# A minibinder on the helical face of FecI

The surface covered by this minibinder lay near the C-terminus of the probable RNA polymerase sigma factor FecI from Sphingobacterium. It was a mostly helical strip of leucines and phenylalanines, with a glutamate at one end and a group of lysines at the other.

Target sequence: MNTPVNMSDKNLYLQYYKFINFYAYKLTGDYERAEDLTQDAFTSYLVNKSKISSNPSAIKSFLYTTVRNKLINEHKRIEISQRYWRITGFNEKDPQEIDRLVIYTELLQEIDRLVNSLPNMCQKVIKLSFFDGLTNNEIKDQLNISINTVKTHKKRGLAYLQKHLNPEYFLLFLNFLTSN

Starting binder: MSEKERREEREYRLAKELYEAAKKRFKDTPNEEAKEILEILEEGLKNGEFDVEEFIDLIIELFVFP

Here is the predicted structure of the unmutated complex.
Amino acid sequence: MNTPVNMSDKNLYLQYYKFINFYAYKLTGDYERAEDLTQDAFTSYLVNKSKISSNPSAIKSFLYTTVRNKLINEHKRIEISQRYWRITGFNEKDPQEIDRLVIYTELLQEIDRLVNSLPNMCQKVIKLSFFDGLTNNEIKDQLNISINTVKTHKKRGLAYLQKHLNPEYFLLFLNFLTSN
Amino acid sequence: MSEKERREEREYRLAKELYEAAKKRFKDTPNEEAKEILEILEEGLKNGEFDVEEFIDLIIELFVFP
Repeated sequence: MNTPVNMSDKNLYLQYYKFINFYAYKLTGDYERAEDLTQDAFTSYLVNKSKISSNPSAIKSFLYTTVRNKLINEHKRIEISQRYWRITGFNEKDPQEIDRLVIYTELLQEIDRLVNSLPNMCQKVIKLSFFDGLTNNEIKDQLNISINTVKTHKKRGLAYLQKHLNPEYFLLFLNFLTSN
Repeated sequence: MSEKERREEREYRLAKELYEAAKKRFKDTPNEEAKEILEILEEGLKNGEFDVEEFIDLIIELFVFP
């Protein structure tokens, strides 16, 4: 017999709050806005609870979708960063992708912290290459450095990330970069 | 099965997925070094021969090329 005690509203809030909040932050770039969106999503869940499946995947999907739709309805005051959208690869119609997105979002926060600790030029090259998707030639032209210098910074930056992540997380990061 | 063995199995699966994505991305590349690296990566994925650190060192080179 499977009882609903395992899925109380308080436990759902505690379990999912930080992931939904981080997702909202990646979409807005604003901690206060992200907190407002997260609270609104949970409020909306509680108001509509009787119409939503008690399945954890359905609850998660509702919360992520509510944040996304609220941002769309507000005529996004400018800046859903295309960099964050490209990195996260979000697909709300696939519940397994939502779980994967949450895991990738946590990893990408750590990657962002590590990238921000790199020397200035290396940091620029890594962001342009892996977050913005520029080729070596495009980075060369934008930063006015040689192709070999671009490659050196890419290799140095990746080696730094590899050193500071366990192999599983580093592979997961690279898989995220290569998938749609 | 130990935690170490479970971790090593996940690493292998992620490496295999990444290899397949890289193979597709570099399918028609004129870069002979990238082709050579892909062959070495494939060989390293064969049963009993996988070394995650060696795989990572080689796969990093493929991310430098484009």

All structures were computed, and each change in binding reflects a model's assessment of the variant's interface, not a measurement.

The binder had 66 residues, so every higher number below belongs to the target. Its helix 1 ran past target residues E168, L171 and N175, while helix 3 crossed from P167 and F170 toward K154, K155 and the loop at N136. Each step applied several swaps to the incumbent, the best design up to that point.

## Helix 1 and the binder's C-terminal region

Step 1 combined L14M with V64I. L14 had rested against E168 and L171, while V64 lay among K151, K154 and K155. The pair was predicted to impair binding severely. M14 reached L172, but I64 lost both its packing and its backbone hydrogen bond with K154. Either new shape may have fitted poorly.

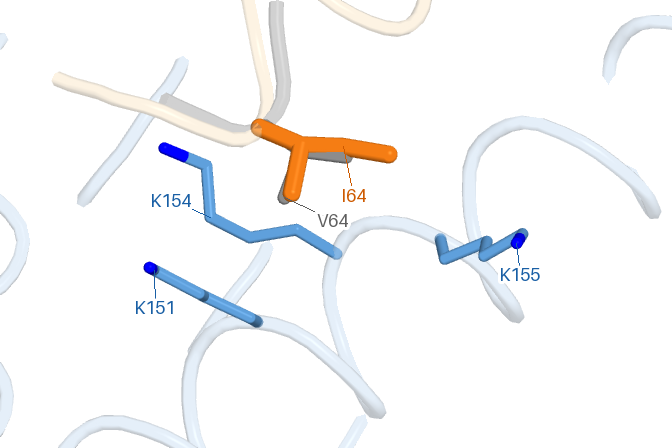
V64I beside target K151, K154 and K155, with the old side chain gray, the new one orange and target residues blue. In every panel, a dashed line is a polar contact in that particular model; the text counts only contacts that most of the models share.

Step 2 made E11M and L14V, at two positions that touched E168, with L14 also meeting L171. This was computed to be strongly unfavorable. The model could not place the binder reliably, so no contacts explained the result, although valine's shorter reach and weaker helix preference were plausible causes.

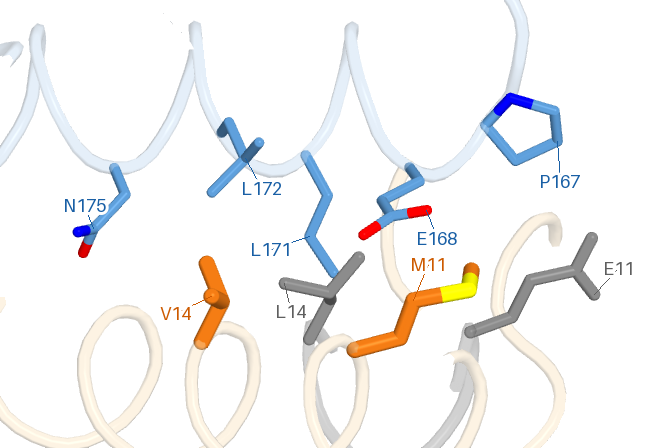
L14V and E11M near target E168, L171 and N175.

Step 3 introduced I56Q and P66V. I56 had contacted Q162, P167, F170 and L171, and P66 shared a backbone hydrogen bond with N136. The swaps were predicted to improve binding, and both passed into a new incumbent. Q56 hydrogen-bonded to Q162 while staying against P167 and F170, whereas V66 only grazed the target. Elsewhere, A21 and R25 met T178, and R25 bonded to the backbone of L177. Glutamine may have suited this boundary between polar and nonpolar surface, though its effect was not isolated.

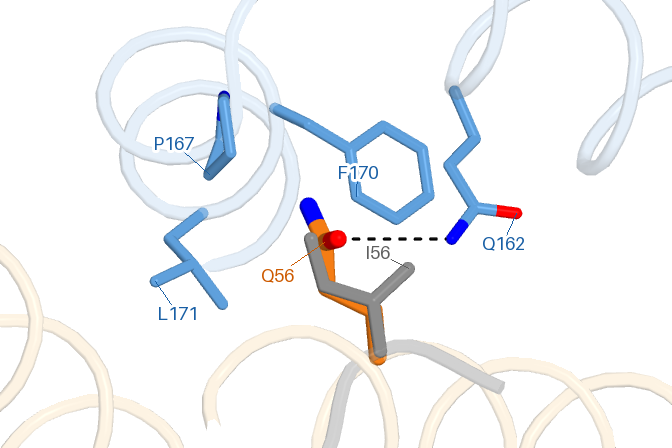
I56Q among target Q162, P167, F170 and L171.

## Along the target helix from E168 to T178

Step 4 paired Y12R, at a position with no lasting target contact, with L14M, over E168 and L171. It was predicted to be deleterious. R12 stayed clear of the target and M14 added L172. As in step 1, R10 lost its packing against E168 and L18 its backbone hydrogen bond to N175, suggesting that methionine disturbed the seating of helix 1.

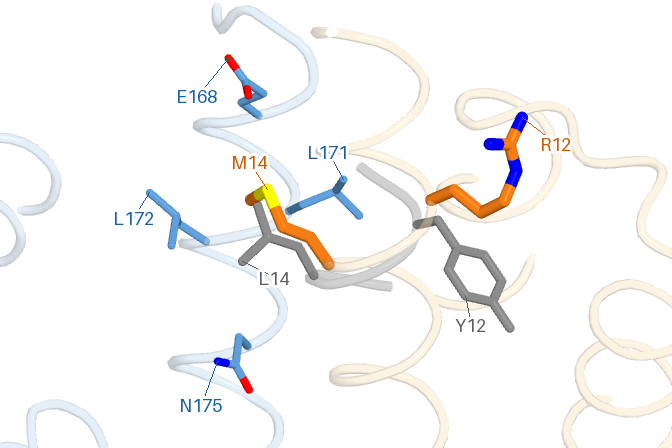
L14M and Y12R with target E168, L171, L172 and N175.

In step 5 the swaps were L18I, A21S and V64A. L18 had lain against L174 and N175, A21 against T178, and V64 against the lysines. The predicted effect was neutral, and the incumbent stayed. I18 added L171 and S21 kept T178, while A64 gave up K151 and K154. Gains and losses may have cancelled.

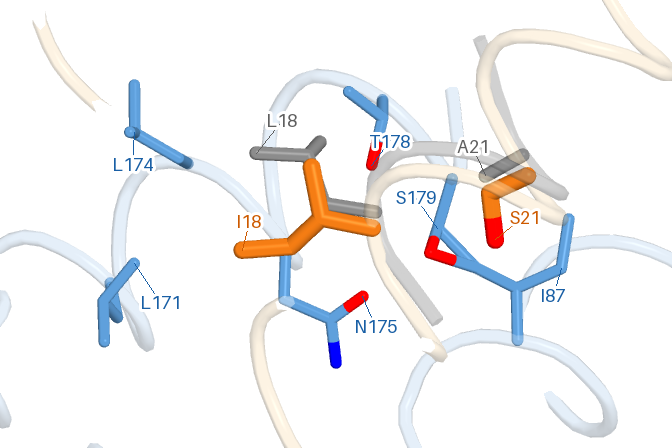
L18I and A21S facing target L171, L174, N175 and T178.

Step 6 brought R10K, A15P and A22G. R10 had formed a salt bridge with E168, while A15 skimmed L171 and A22 skimmed T178. The combination was computed to be highly unfavorable and yielded no dependable pose. Proline interrupts helical hydrogen bonding and glycine loosens a backbone, so damage to helix 1 was a reasonable inference.

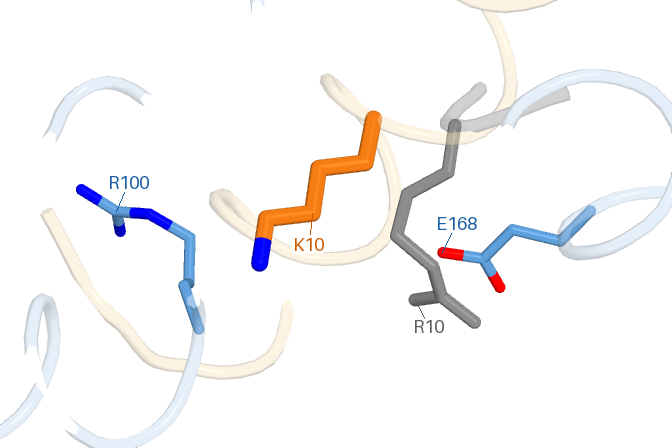
R10K near target R100 and E168, with the variant laid onto the earlier design's pose.

## Helix 3 over K155, L158 and Q162

Step 7 tried I60M and E61D. I60 had sat against L158, Q162 and F170, and E61 had paired with K155. Predicted binding was greatly impaired. M60 kept its neighbors and added A159, but D61 lost the salt bridge and Q56 its packing against Q162 and P167. The shorter acid or the longer, more flexible methionine could have been responsible.

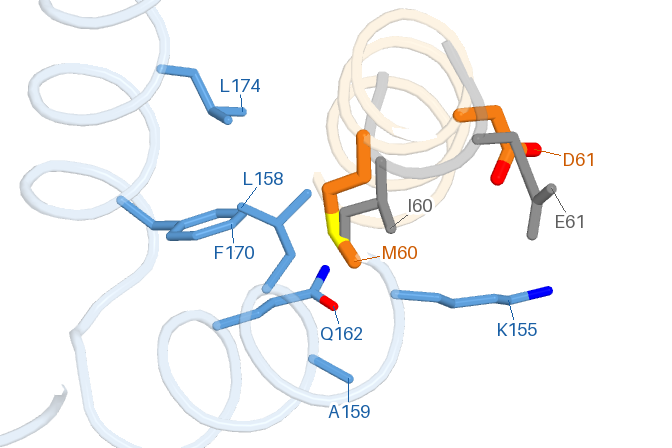
I60M and E61D with target K155, L158, Q162 and F170.

Step 8 combined E11V, K24Q and V64E. In the incumbent, E11 touched P167, K24 had no regular partner, and V64 leaned on the lysines. The result was computed to be unfavorable. V11 met E168 and L171, and Q24 remained free. E64 formed a salt bridge with K155 but lost valine's packing, hinting that the lysines' hydrocarbon stems mattered more here than their charges.

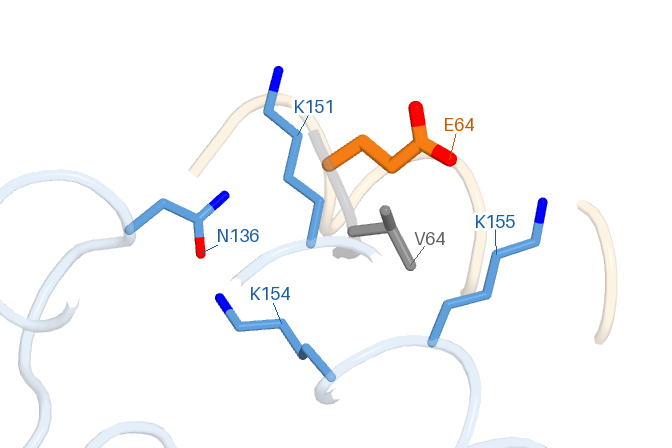
V64E beside target N136, K151, K154 and K155.

Step 9 placed two tyrosines, R25Y and I60Y. R25 had held the L177 backbone and touched T178, while I60 covered L158, Q162 and F170. The pair was predicted to be strongly deleterious. Y25 made no persistent contact, and Y60 kept the same partners as isoleucine. Loss of arginine's hydrogen bond, crowding by the ring at 60, or both may have contributed.

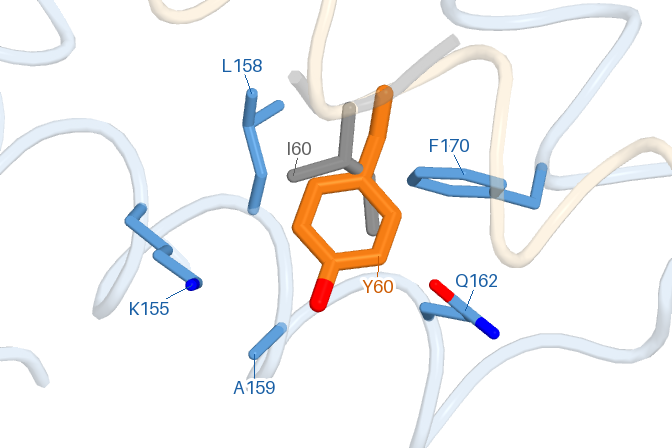
I60Y against target L158, Q162 and F170.

Step 10 made Q56W, I59Y and I60W. Q56 had bonded to Q162, I59 had touched L174, and I60 had adjoined L158 and F170. These swaps were computed to be very unfavorable. W56 moved to L171 and L174, Y59 bonded to T178, and W60 spread from K155 to F170, but R10 lost its salt bridge to E168. The bulky rings probably levered helix 1 out of position.

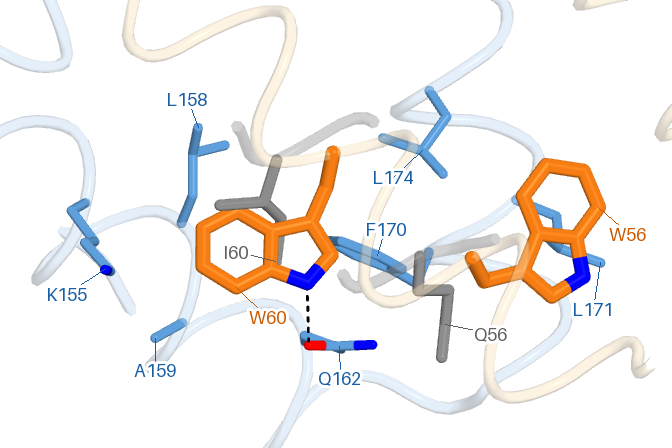
I60W and Q56W with target L158, Q162, F170, L171 and L174.

## Where the two binder helices share the surface

Step 11 joined L18S to E61D, altering the leucine on L174 and N175 and the acid paired with K155. It was predicted to impair binding. S18 hydrogen-bonded to N175 but left L174. Because D61 kept the salt bridge this time, lost nonpolar contact at 18 seemed the likelier cause, though aspartate could not be excluded.

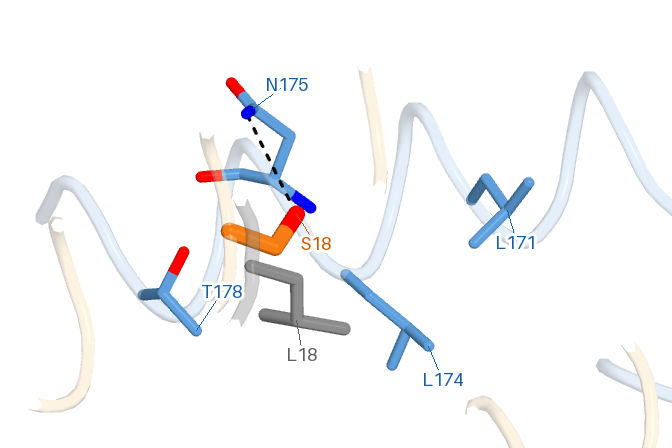
L18S near target L171, L174, N175 and T178.

Step 12 comprised R10E, Q56E and F65L. R10 had paired with E168, Q56 had bonded to Q162, and F65 had brushed N136 and K151. The predicted effect was severely deleterious. E56 still bonded to Q162 and L65 made a backbone hydrogen bond with N136, but E10 disengaged and F55 lost L171. Repulsion between E10 and E168 was a likely contributor.

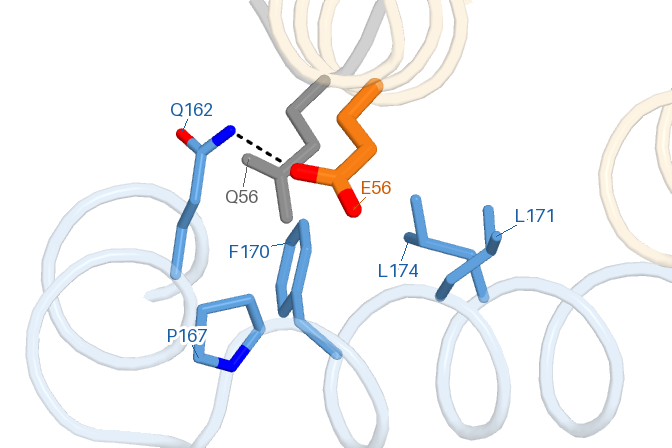
Q56E with target Q162, P167, F170 and L174.

In step 13, L18Y and I59Y replaced two side chains that converged on L174. The change was computed to be strongly unfavorable. The binder shifted: Y59 stayed on L174, but Y18 moved to F170 and L171 and bonded to the backbones of P167 and L171. The space between the helices was probably too tight for both rings.

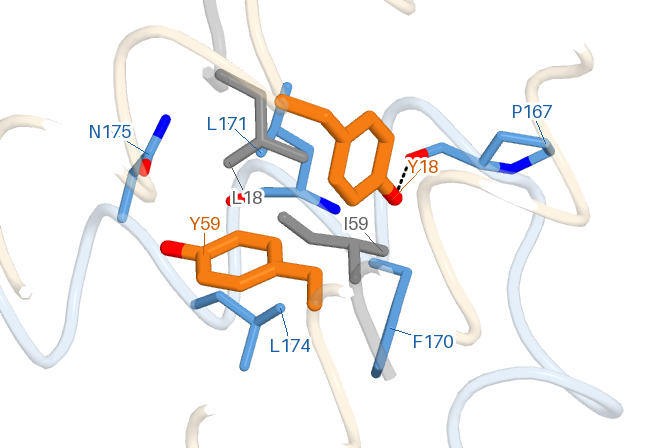
L18Y and I59Y near target P167, F170, L171 and L174, with the old binder laid onto the new pose.

Step 14 made V52M, Q56L and V66S. V52 had touched P167, Q56 had bonded to Q162, and V66 had hovered near N136. The set was predicted to be deleterious. M52 and L56 both reached L171, and S66 formed a backbone hydrogen bond with N136. However, the bond to Q162 vanished, along with the A21 and R25 contacts acquired in step 3, consistent with a preference for glutamine at 56.

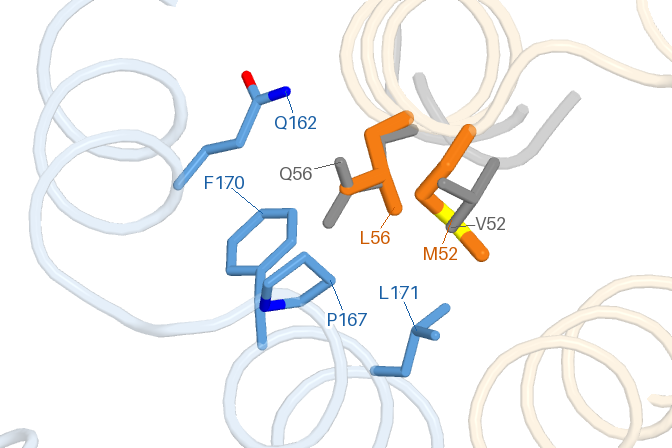
Q56L and V52M beside target Q162, P167, F170 and L171.

## The N175 rim and the nonpolar center

Step 15 introduced E17G, R25S and F65W. E17 had grazed N175, R25 had engaged L177 and T178, and F65 had lain loosely by N136 and K151. The variant was computed to be unfavorable. W65 settled against K151 and G17 remained marginal, while S25 lost hold of the target. The missing arginine and a glycine within the helix were both plausible costs.

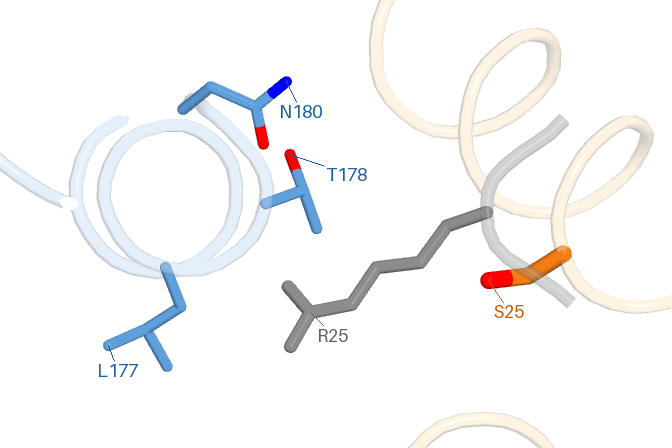
R25S near target L177, T178 and N180.

Step 16 coupled E17Q, at the fringe near N175, with I60E, over L158, Q162 and F170. It was predicted to impair binding sharply, and no trustworthy pose emerged. Contacts therefore offered no explanation, but burying a carboxylate against leucine and phenylalanine would be expected to be costly.

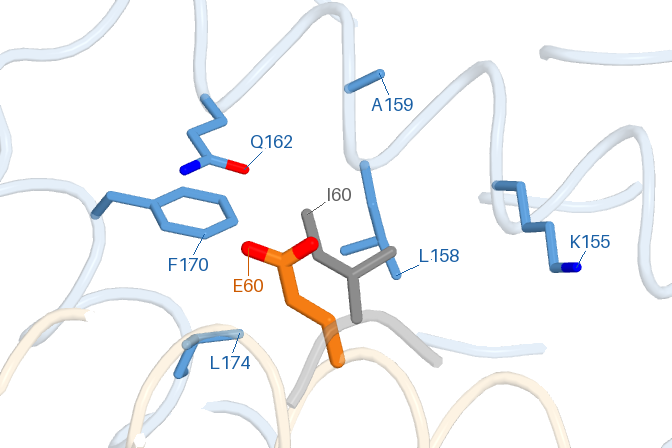
I60E with target L158, Q162 and F170.

Step 17 combined E11H, L18I and F63L. E11 had touched P167, L18 had met L174 and N175, and F63 had rested on F130 and L174. The swaps were predicted to be beneficial, and all three entered the incumbent. H11 lay against E168 and L171, and I18 spanned L171, L174, N175 and T178. L63 fitted among F130, L158 and L177, keeping the backbone hydrogen bond to K154. Closer shape matching was a likely reason, but no single swap could be credited, and L18I had earlier belonged to a neutral set.

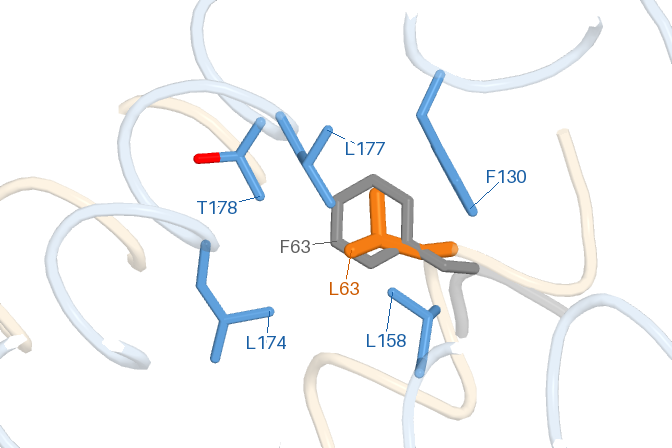
F63L among target F130, L158, L174 and L177.

Step 18 applied I18V, E53R and I59M. I18 had stretched from L171 to T178, E53 had scarcely reached Q162, and I59 had contacted L174. The outcome was predicted to be neutral, leaving the incumbent in place. V18 gave up L171 and T178, R53 leaned on Q162, and M59 retained L174. These modest changes may have offset one another.

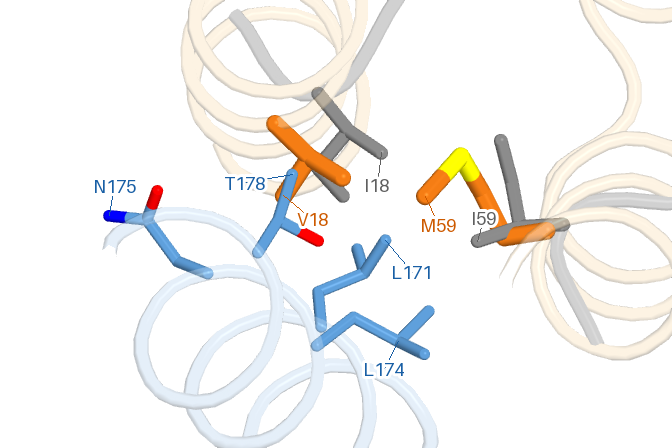
I18V and I59M facing target L171, L174, N175 and T178.

## The interface as a whole

The best design came from step 17. It carried E11H, L18I, I56Q, F63L and P66V, and was predicted to bind far better than the start, with a confidently modelled interface.

Final binder: MSEKERREERHYRLAKEIYEAAKKRFKDTPNEEAKEILEILEEGLKNGEFDVEEFQDLIIELLVFV

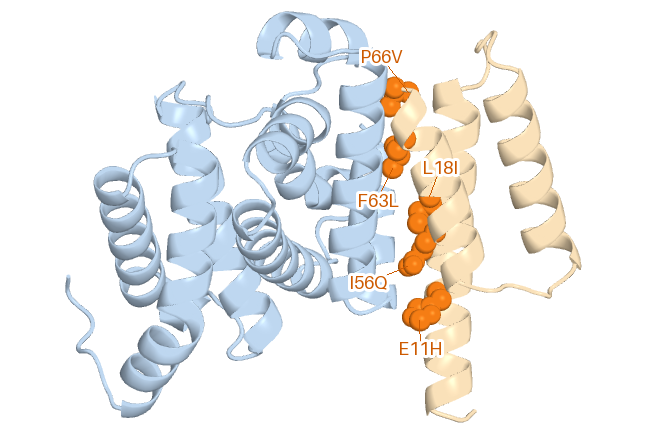
The final complex, with the target pale blue, the binder pale orange and side chains that differ from the start as orange spheres.

The predictions favored a core of medium-sized aliphatic side chains on the binder: leucine at 14, leucine or isoleucine at 18, isoleucine at 59 and 60, and leucine at 63. Together with V52 and F55, these covered the target's nonpolar strip, while V64 lay along the lysine stems. At the edges, the favored design had histidine at 11, arginine at 10 for E168, glutamate at 61 for K155, glutamine at 56 for Q162, and arginine at 25 for the L177 backbone.

Since swaps always came in groups, preferences at single positions remained inferences. Within that limit, the predictions argued against methionine or valine at 14, serine at 18, large rings at 18, 56, 59 or 60, acids at 10 or 60, aspartate at 61, removal of R25, and proline or glycine within helix 1.